# Design review of a nanobody against a DUF1292 protein

The target is a DUF1292 domain-containing protein from Paenibacillaceae. The site combines exposed strand edges, a hydrophobic patch and several acidic side chains.

Target sequence: MEDHAHALKRISVLKEAYGNEVLLVDENGAEQPFALKAEFSLGSRCYAALQSPSMRKEDEVEMFLIVMGADGTPQLETIEGDEEWEAASEAYDELLFAENV

Starting nanobody: ELQLVESGGGLVQAGGSLTVSCAASGFTISDYIVGWSRQAPGKERELVAAIDSDGDTSYADTVKGRFTISRDNAKNTLYLQMNSLKPEDTAMYYCAKYSTRGGITLVYWGQGTQVTVSG

Predicted starting complex, target first:
Amino acid sequence: MEDHAHALKRISVLKEAYGNEVLLVDENGAEQPFALKAEFSLGSRCYAALQSPSMRKEDEVEMFLIVMGADGTPQLETIEGDEEWEAASEAYDELLFAENV
Amino acid sequence: ELQLVESGGGLVQAGGSLTVSCAASGFTISDYIVGWSRQAPGKERELVAAIDSDGDTSYADTVKGRFTISRDNAKNTLYLQMNSLKPEDTAMYYCAKYSTRGGITLVYWGQGTQVTVSG
């Protein structure tokens, strides 16, 4: 388990920069707080699960890639590949399951 | 470490003027869209004014003609000059940095400075 190259690890990159919420601008130009539900690395890439107020009722999250901007502040990107999105979602589910152990 | 520190808030009478300032560190303000938003108790945050990397400005309709955003790139400082203040301008005023990557825009806020307009 520990020798897997893709070991899932919790990280705190967004939390250290932004706290427990990340503010995103929606399609209408409104600034919306997304709760930071999890952030983790999977191999060499880093991901975040974020939840808007509207997602909370269905216990849904959106998955994002965490990248470092030119100024060293963390930024978010859309996960472009379906396979990568599924892997990030599965990793998030594993983190949720481990919290109950 | 990215940091935005607002100052210059206070109590002012209606019709008066006030300038608020935002000292930025950890990034260069001329490289980003930066601006001012405000939030009164029990209300949603409202974008008040913004200035982009080219120096182009935009304003909320409620403040056009009364507020002026500017920056001093040498001091890495953002300003909001507020004239003809009204009681409805009473709010916490936040300096904001907007960072866009891949169609996703993140917002970072300072702690804010209180502006209170008495009528």

All structures and outcomes here are computed predictions, untested by experiment. Residues are numbered sequentially along each chain, not by an antibody scheme.

The starting nanobody engages mainly through CDR3. Its Thr105 and Val107 form backbone hydrogen bonds with target Val25 and Leu23, while its Ile104 and Leu106 cover the patch formed by target Tyr18, Val22, Leu24, Phe64 and Leu76. Binder Lys97 and Arg101 form salt bridges with target Asp71 and Glu77. Each variant is built on and compared with the working design, the best so far.

## The strand edge and hydrophobic patch

The first variant changes glycine 26 to lysine and threonine 105 to tyrosine. The glycine grazes target Asp71, and the threonine pairs with and rests on target Val25. The mutations are predicted to impair binding. The tyrosine keeps the Val25 contacts and binder Ser99 gains one with target Gln75, while the lysine finds no steady partner. These contacts do not explain the decline.

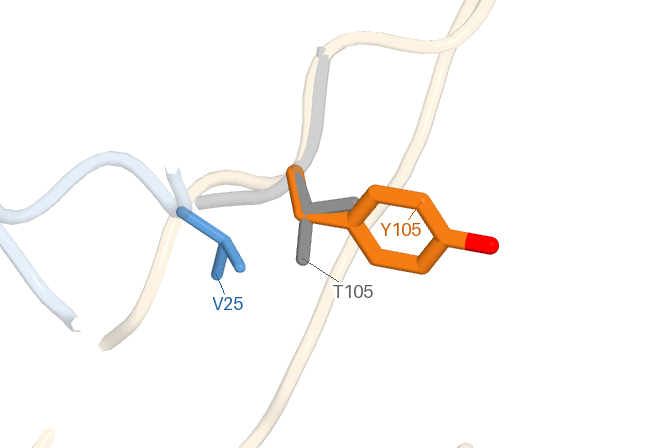
Threonine 105 to tyrosine beside target Val25, with the old side chain in gray, the new in orange and the target in blue. Here and below, any dashes link polar atoms that lie close in one sampled model; the text counts only contacts that most of the models share.

Next come valine 34 to threonine and leucine 106 to methionine. The valine has no steady target contact, whereas the leucine lies against target Tyr18, Val22, Leu24, Gln75 and Leu76. This variant is predicted to improve binding and becomes the working design. Methionine touches the same residues, and the threonine stays off the interface. A flexible side chain may fit the patch better, though either mutation could be responsible.

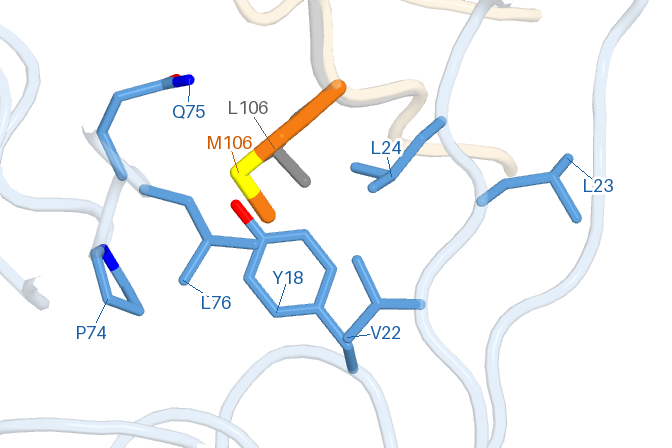
Leucine 106 to methionine among target Tyr18, Val22, Leu24, Gln75 and Leu76.

Isoleucine 104 to aspartate is paired with threonine 105 to tryptophan. The isoleucine contacts target Phe64, Leu76, Glu77 and Thr78, and the threonine sits on target Val25. The pair is predicted to be severely damaging, and the binder cannot be placed reliably. A carboxylate between hydrophobic residues and a glutamate is probably costly, and the bulky tryptophan may add to that.

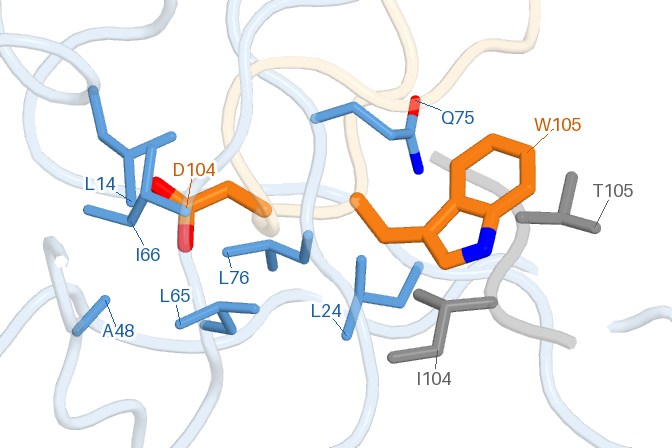
Isoleucine 104 to aspartate and threonine 105 to tryptophan, overlaid on the earlier pose near target Leu24, Gln75 and Leu76.

Another variant takes serine 99 to tyrosine and isoleucine 104 to leucine. The serine only brushes target Asp71 and Gln75, while the isoleucine covers the area around target Phe64. Binding is predicted to be greatly impaired. The tyrosine meets target Gln75, the leucine trades target Thr78 for Leu24, and binder Tyr98 leaves target Glu31. Losing the β-branch at 104, which suits an extended backbone, or adding bulk at 99 may shift the loop.

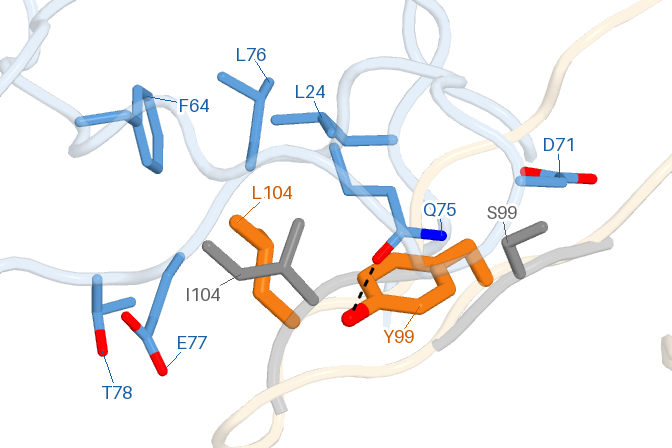
Isoleucine 104 to leucine and serine 99 to tyrosine, with target Leu24, Phe64, Asp71, Gln75 and Leu76.

## CDR1 and the target's Asp71 loop

Tyrosine 32 to asparagine and threonine 105 to leucine replace residues that lie against target Asp71 and Val25, respectively. Together they are predicted to be highly damaging. No dependable pose emerges, so the cause is uncertain, but the loss of either the aromatic ring or the strand-favoring threonine could contribute.

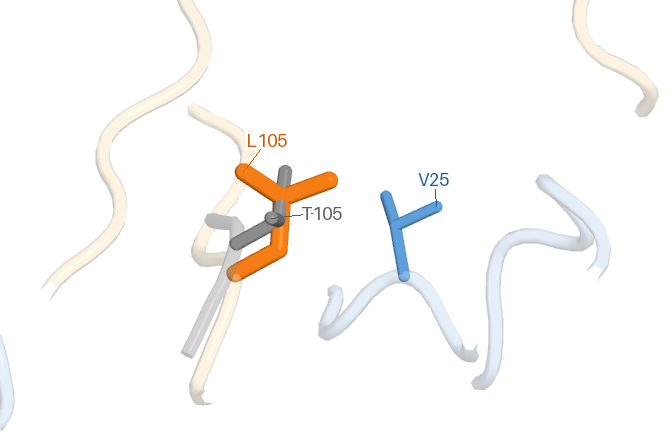
Threonine 105 to leucine beside target Val25.

Tyrosine 32 to asparagine recurs with serine 99 to arginine. The tyrosine rests on target Asp71, and the serine lightly touches that residue and target Gln75. This combination is predicted to impair binding sharply. The asparagine loses steady contact, although the arginine forms a salt bridge with Asp71 and leans on Gln75, and binder Gly102 gains hydrogen bonds to target Thr78. The new bonds may not compensate for the missing ring.

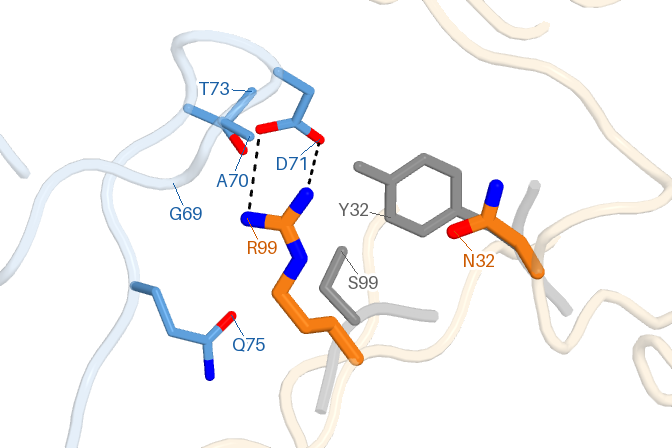
Serine 99 to arginine and tyrosine 32 to asparagine near target Asp71, Thr73 and Gln75.

## The CDR3 strand and its flanks

Isoleucine 104 to valine comes with valine 107 to serine. The isoleucine touches target Phe64 and Leu76 through Thr78, while the valine contacts target Leu23 and Glu31. The change is predicted to be advantageous, and both mutations are carried forward. Binder Val104 keeps most of the packing and adds a backbone hydrogen bond to target Gln75. Binder Ser107 still pairs with Leu23 and now hydrogen-bonds to Glu31, which plausibly prefers a hydroxyl neighbor. Elsewhere, binder Leu2 reaches target Ala17 and Tyr18 and binder Lys97 loses its salt bridge, suggesting a broader resettling.

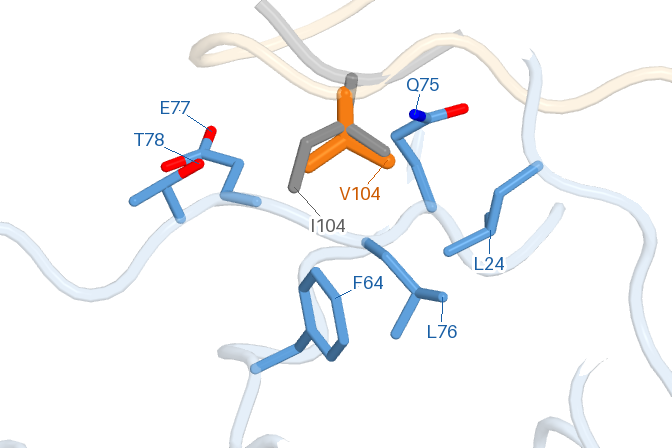
Isoleucine 104 to valine among target Phe64, Gln75, Leu76, Glu77 and Thr78.

Tyrosine 98 to asparagine and threonine 100 to asparagine alter residues that only skim target Glu31 and Gln75, respectively. The variant is predicted to be very damaging, leaving the binder's placement uncertain. Such light contacts do not account for this, though one or both residues may support the shape of CDR3.

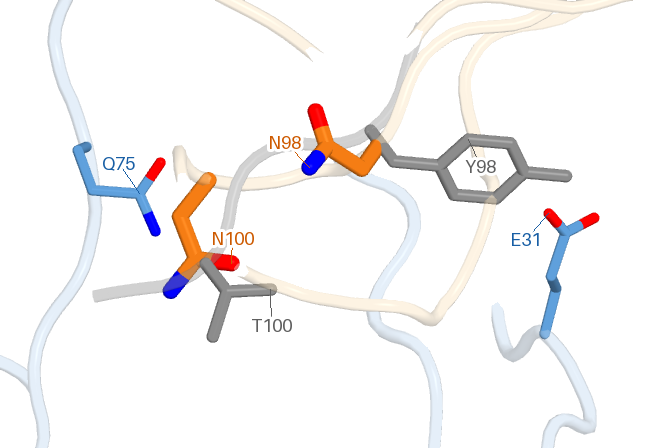
Tyrosine 98 and threonine 100, each changed to asparagine, overlaid on the earlier pose beside target Glu31 and Gln75.

Valine 104 to isoleucine and methionine 106 to leucine restore the starting residues over the target's patch, where the valine touches Phe64 and the methionine spans Tyr18 to Leu76. The reversal is predicted to impair binding. The isoleucine adds target Leu24 and Thr78, but both positions lose target Gln75, and binder Gly102 loses its backbone pairing with Thr78. The extra packing may come at the expense of nearby hydrogen bonds.

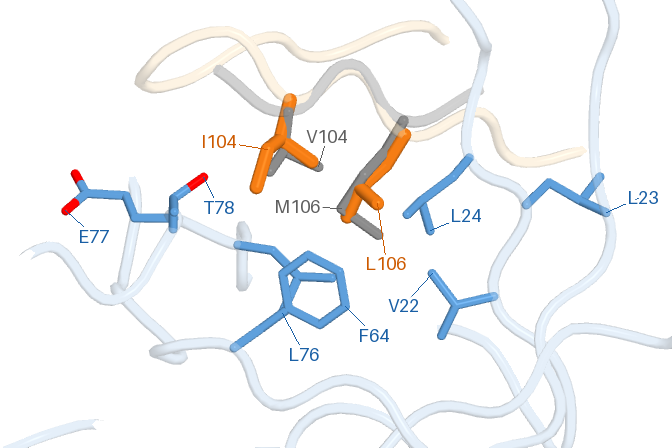
Methionine 106 to leucine and valine 104 to isoleucine against target Val22, Leu24, Phe64, Leu76 and Thr78.

In the following variant, lysine 97 to leucine joins glycine 102 to lysine. The old lysine now just grazes target Tyr18 and Thr73, and the glycine bonds through its backbone to target Thr78. Binding is predicted to improve, so both enter the working design. Binder Lys102 keeps those bonds and lies against target Glu77, while binder Leu97 has no steady contact. CDR1 gains contacts with target Asp71 and Thr73. Moving the positive charge toward Glu77 may help, although the new lysine forms no salt bridge and neither mutation is tested alone.

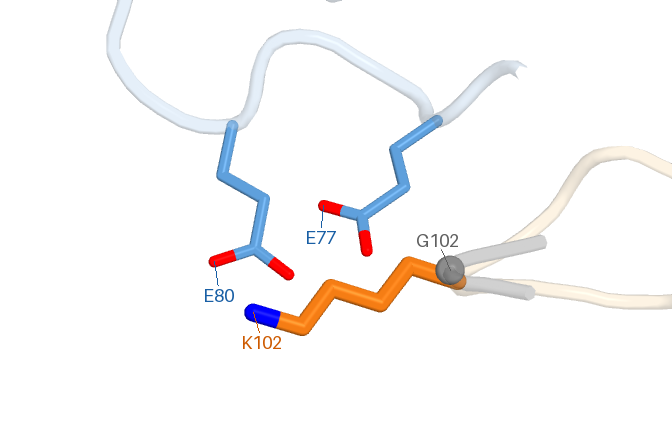
Glycine 102 to lysine near target Glu77 and Glu80.

Valine 104 to methionine and methionine 106 to leucine again change the residues covering target Phe64, Leu76 and Tyr18. They are predicted to be strongly damaging, and no reliable complex forms. Since leucine at 106 docks in earlier designs, suspicion falls on the long, unbranched residue at 104 or on the combination.

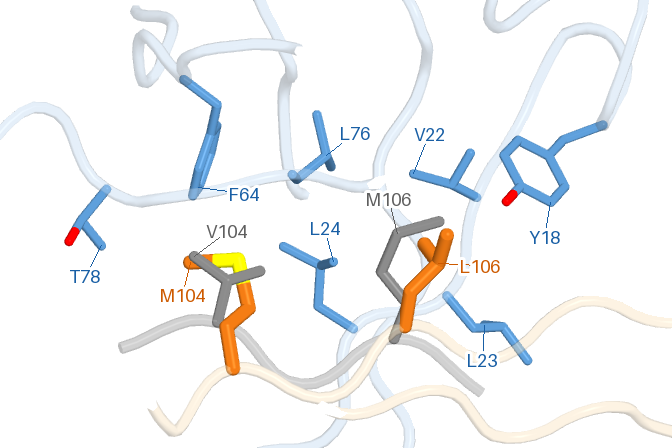
Methionine 106 to leucine and valine 104 to methionine, with target Tyr18, Leu24, Phe64 and Leu76.

## Around target Glu77 and Glu31

Arginine 101 to methionine accompanies serine 107 to glutamine. The arginine lies along target Val67 and Gln75 and forms a salt bridge with target Glu77, while the serine bonds to target Leu23 and Glu31. The mutations are predicted to impair binding severely, with no trustworthy pose. Methionine cannot keep the salt bridge, and glutamine may be too long to replace the serine's hydrogen bond.

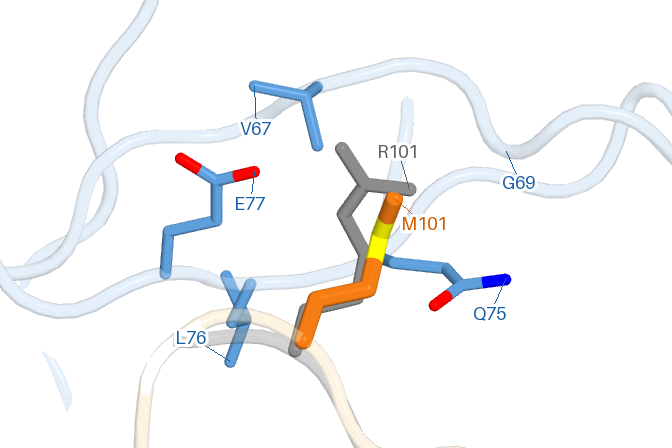
Arginine 101 to methionine beside target Val67, Gln75 and Glu77.

Serine 107 to glutamine is then combined with valine 104 to alanine. The serine bonds to target Glu31, and the valine contacts target Phe64, Leu76 and Glu77. This variant is predicted to be highly damaging and has no well-defined position on the target. Alanine may underfill the patch, but the glutamine shared with the previous variant could also be the cause.

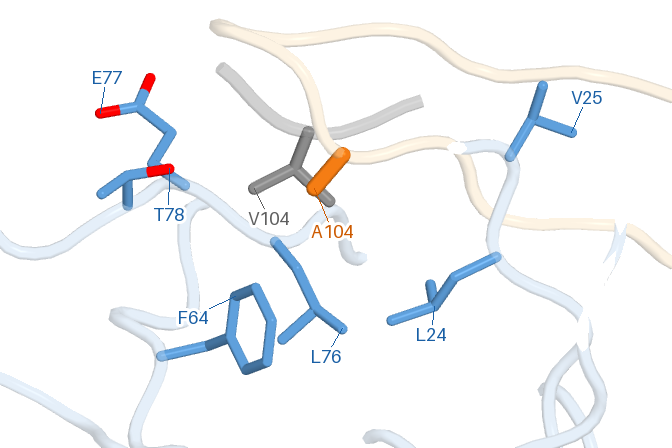
Valine 104 to alanine among target Leu24, Phe64, Leu76 and Glu77.

Lysine 102 to arginine is tried with serine 107 to isoleucine. The lysine engages target Glu77 and Thr78, and the serine engages target Leu23 and Glu31. A large impairment of binding is predicted. The arginine reproduces the lysine's contacts. The isoleucine packs against target Leu23, Leu24, Val25 and Glu31 but gives up the side-chain hydrogen bond, and CDR1 loses packing on target Asp71. The added bulk may displace the binder.

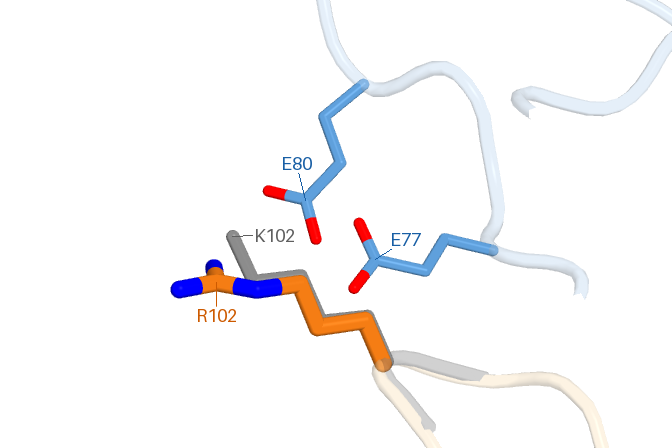
Lysine 102 to arginine near target Glu77 and Glu80.

Arginine 101 to glutamine and threonine 105 to phenylalanine replace the partners of target Glu77 and Val25, respectively. The result is predicted to be very damaging, and the docking becomes unreliable. Loss of the salt bridge is a plausible cause, as is an aromatic ring in place of the strand's threonine.

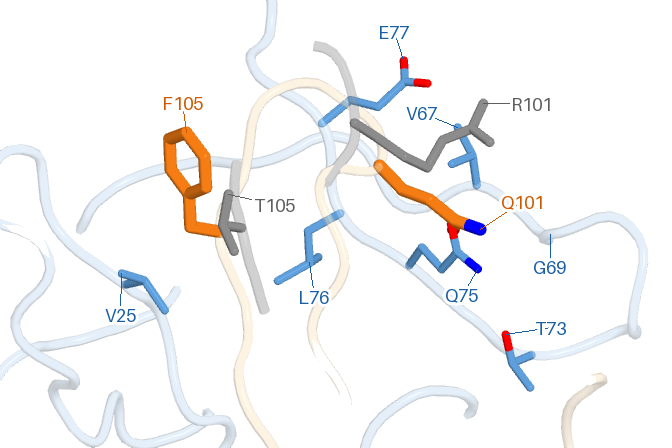
Threonine 105 to phenylalanine and arginine 101 to glutamine, overlaid on the earlier pose with target Val25, Val67, Gln75 and Glu77.

## The CDR1 aromatics and the end of CDR3

Phenylalanine 27 to tyrosine comes with serine 107 to isoleucine. The phenylalanine rests on target Thr73, and the serine's hydroxyl bonds to target Glu31. The pair is predicted to impair binding greatly. The tyrosine adds a hydrogen bond to Thr73, the isoleucine again swaps the Glu31 bond for packing, and binder Thr28 loses its packing on target Asp71. The repeated pattern points toward the isoleucine without isolating it.

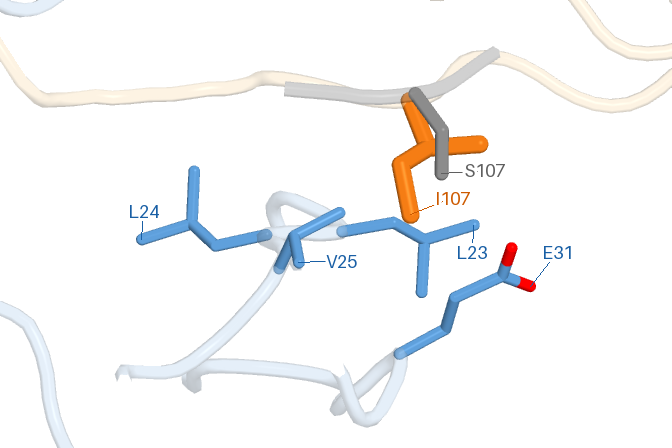
Serine 107 to isoleucine against target Leu23, Leu24, Val25 and Glu31.

Phenylalanine 27 to methionine and tyrosine 32 to phenylalanine both fall in CDR1. Binder Phe27 touches target Thr73, and binder Tyr32 hydrogen-bonds to target Asp71, Thr73 and Gln75. These mutations are predicted to be severely damaging. The methionine makes only glancing contact, and the new ring at 32 simply rests on Thr73. The missing hydroxyl and weaker packing probably loosen this side of the interface.

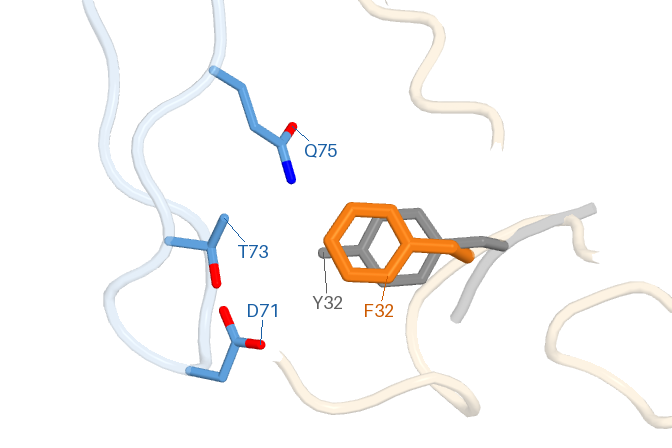
Tyrosine 32 to phenylalanine beside target Asp71, Thr73 and Gln75.

Methionine 106 to serine is paired with serine 107 to threonine. The methionine covers target Tyr18, Val22, Leu24, Gln75 and Leu76, and the serine bonds to target Leu23 and Glu31. Binding is predicted to be heavily impaired, with no credible placement. A small polar residue at 106 likely leaves the patch uncovered, though threonine's extra methyl group may also matter.

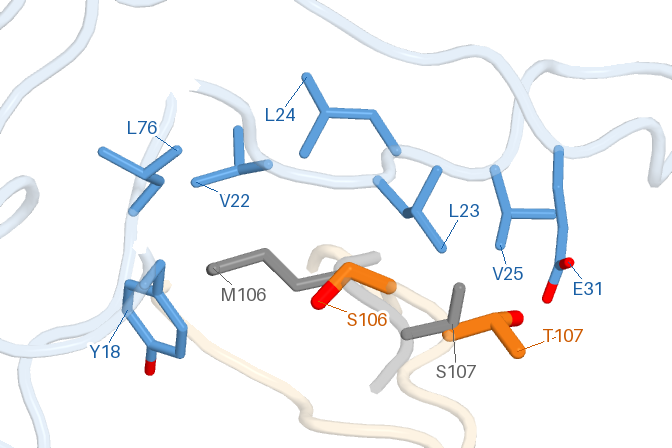
Methionine 106 to serine and serine 107 to threonine, overlaid on the earlier pose near target Tyr18, Leu23, Leu24 and Glu31.

## The whole interface

The best design carries valine 34 to threonine, lysine 97 to leucine, glycine 102 to lysine, isoleucine 104 to valine, leucine 106 to methionine and valine 107 to serine. Together these are predicted to improve binding greatly over the start, and the interface is modelled with confidence.

Final nanobody: ELQLVESGGGLVQAGGSLTVSCAASGFTISDYITGWSRQAPGKERELVAAIDSDGDTSYADTVKGRFTISRDNAKNTLYLQMNSLKPEDTAMYYCALYSTRKGVTMSYWGQGTQVTVSG

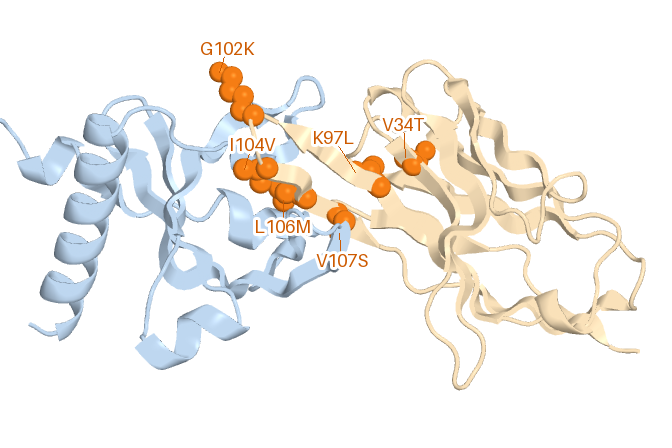
The final complex, with the target in pale blue, the binder in pale orange and the side chains that differ from the start as orange spheres.

The predictions favor an extended CDR3 whose backbone pairs with target Leu23, Val25 and Thr78. Along it, they favor a compact β-branched hydrophobic residue at 104, threonine at 105, a flexible hydrophobic residue such as methionine at 106, and serine at 107 facing target Glu31. Near target Glu77, they favor arginine at binder position 101 and lysine at 102. In CDR1, Phe27 and Tyr32 supply packing and hydrogen bonds around target Asp71 and Thr73.

The predictions disfavor charged, very small or long side chains at binder position 104, bulky ones at 105 and 107, and a small polar one at 106. Variants that replace binder Tyr32, Ser99 or Arg101, or Tyr98 and Thr100 together, also fare poorly. Because the mutations come in pairs, each preference is an inference. Added contacts alone are a poor guide here, and the favored designs cover the hydrophobic patch while keeping the polar bonds around it.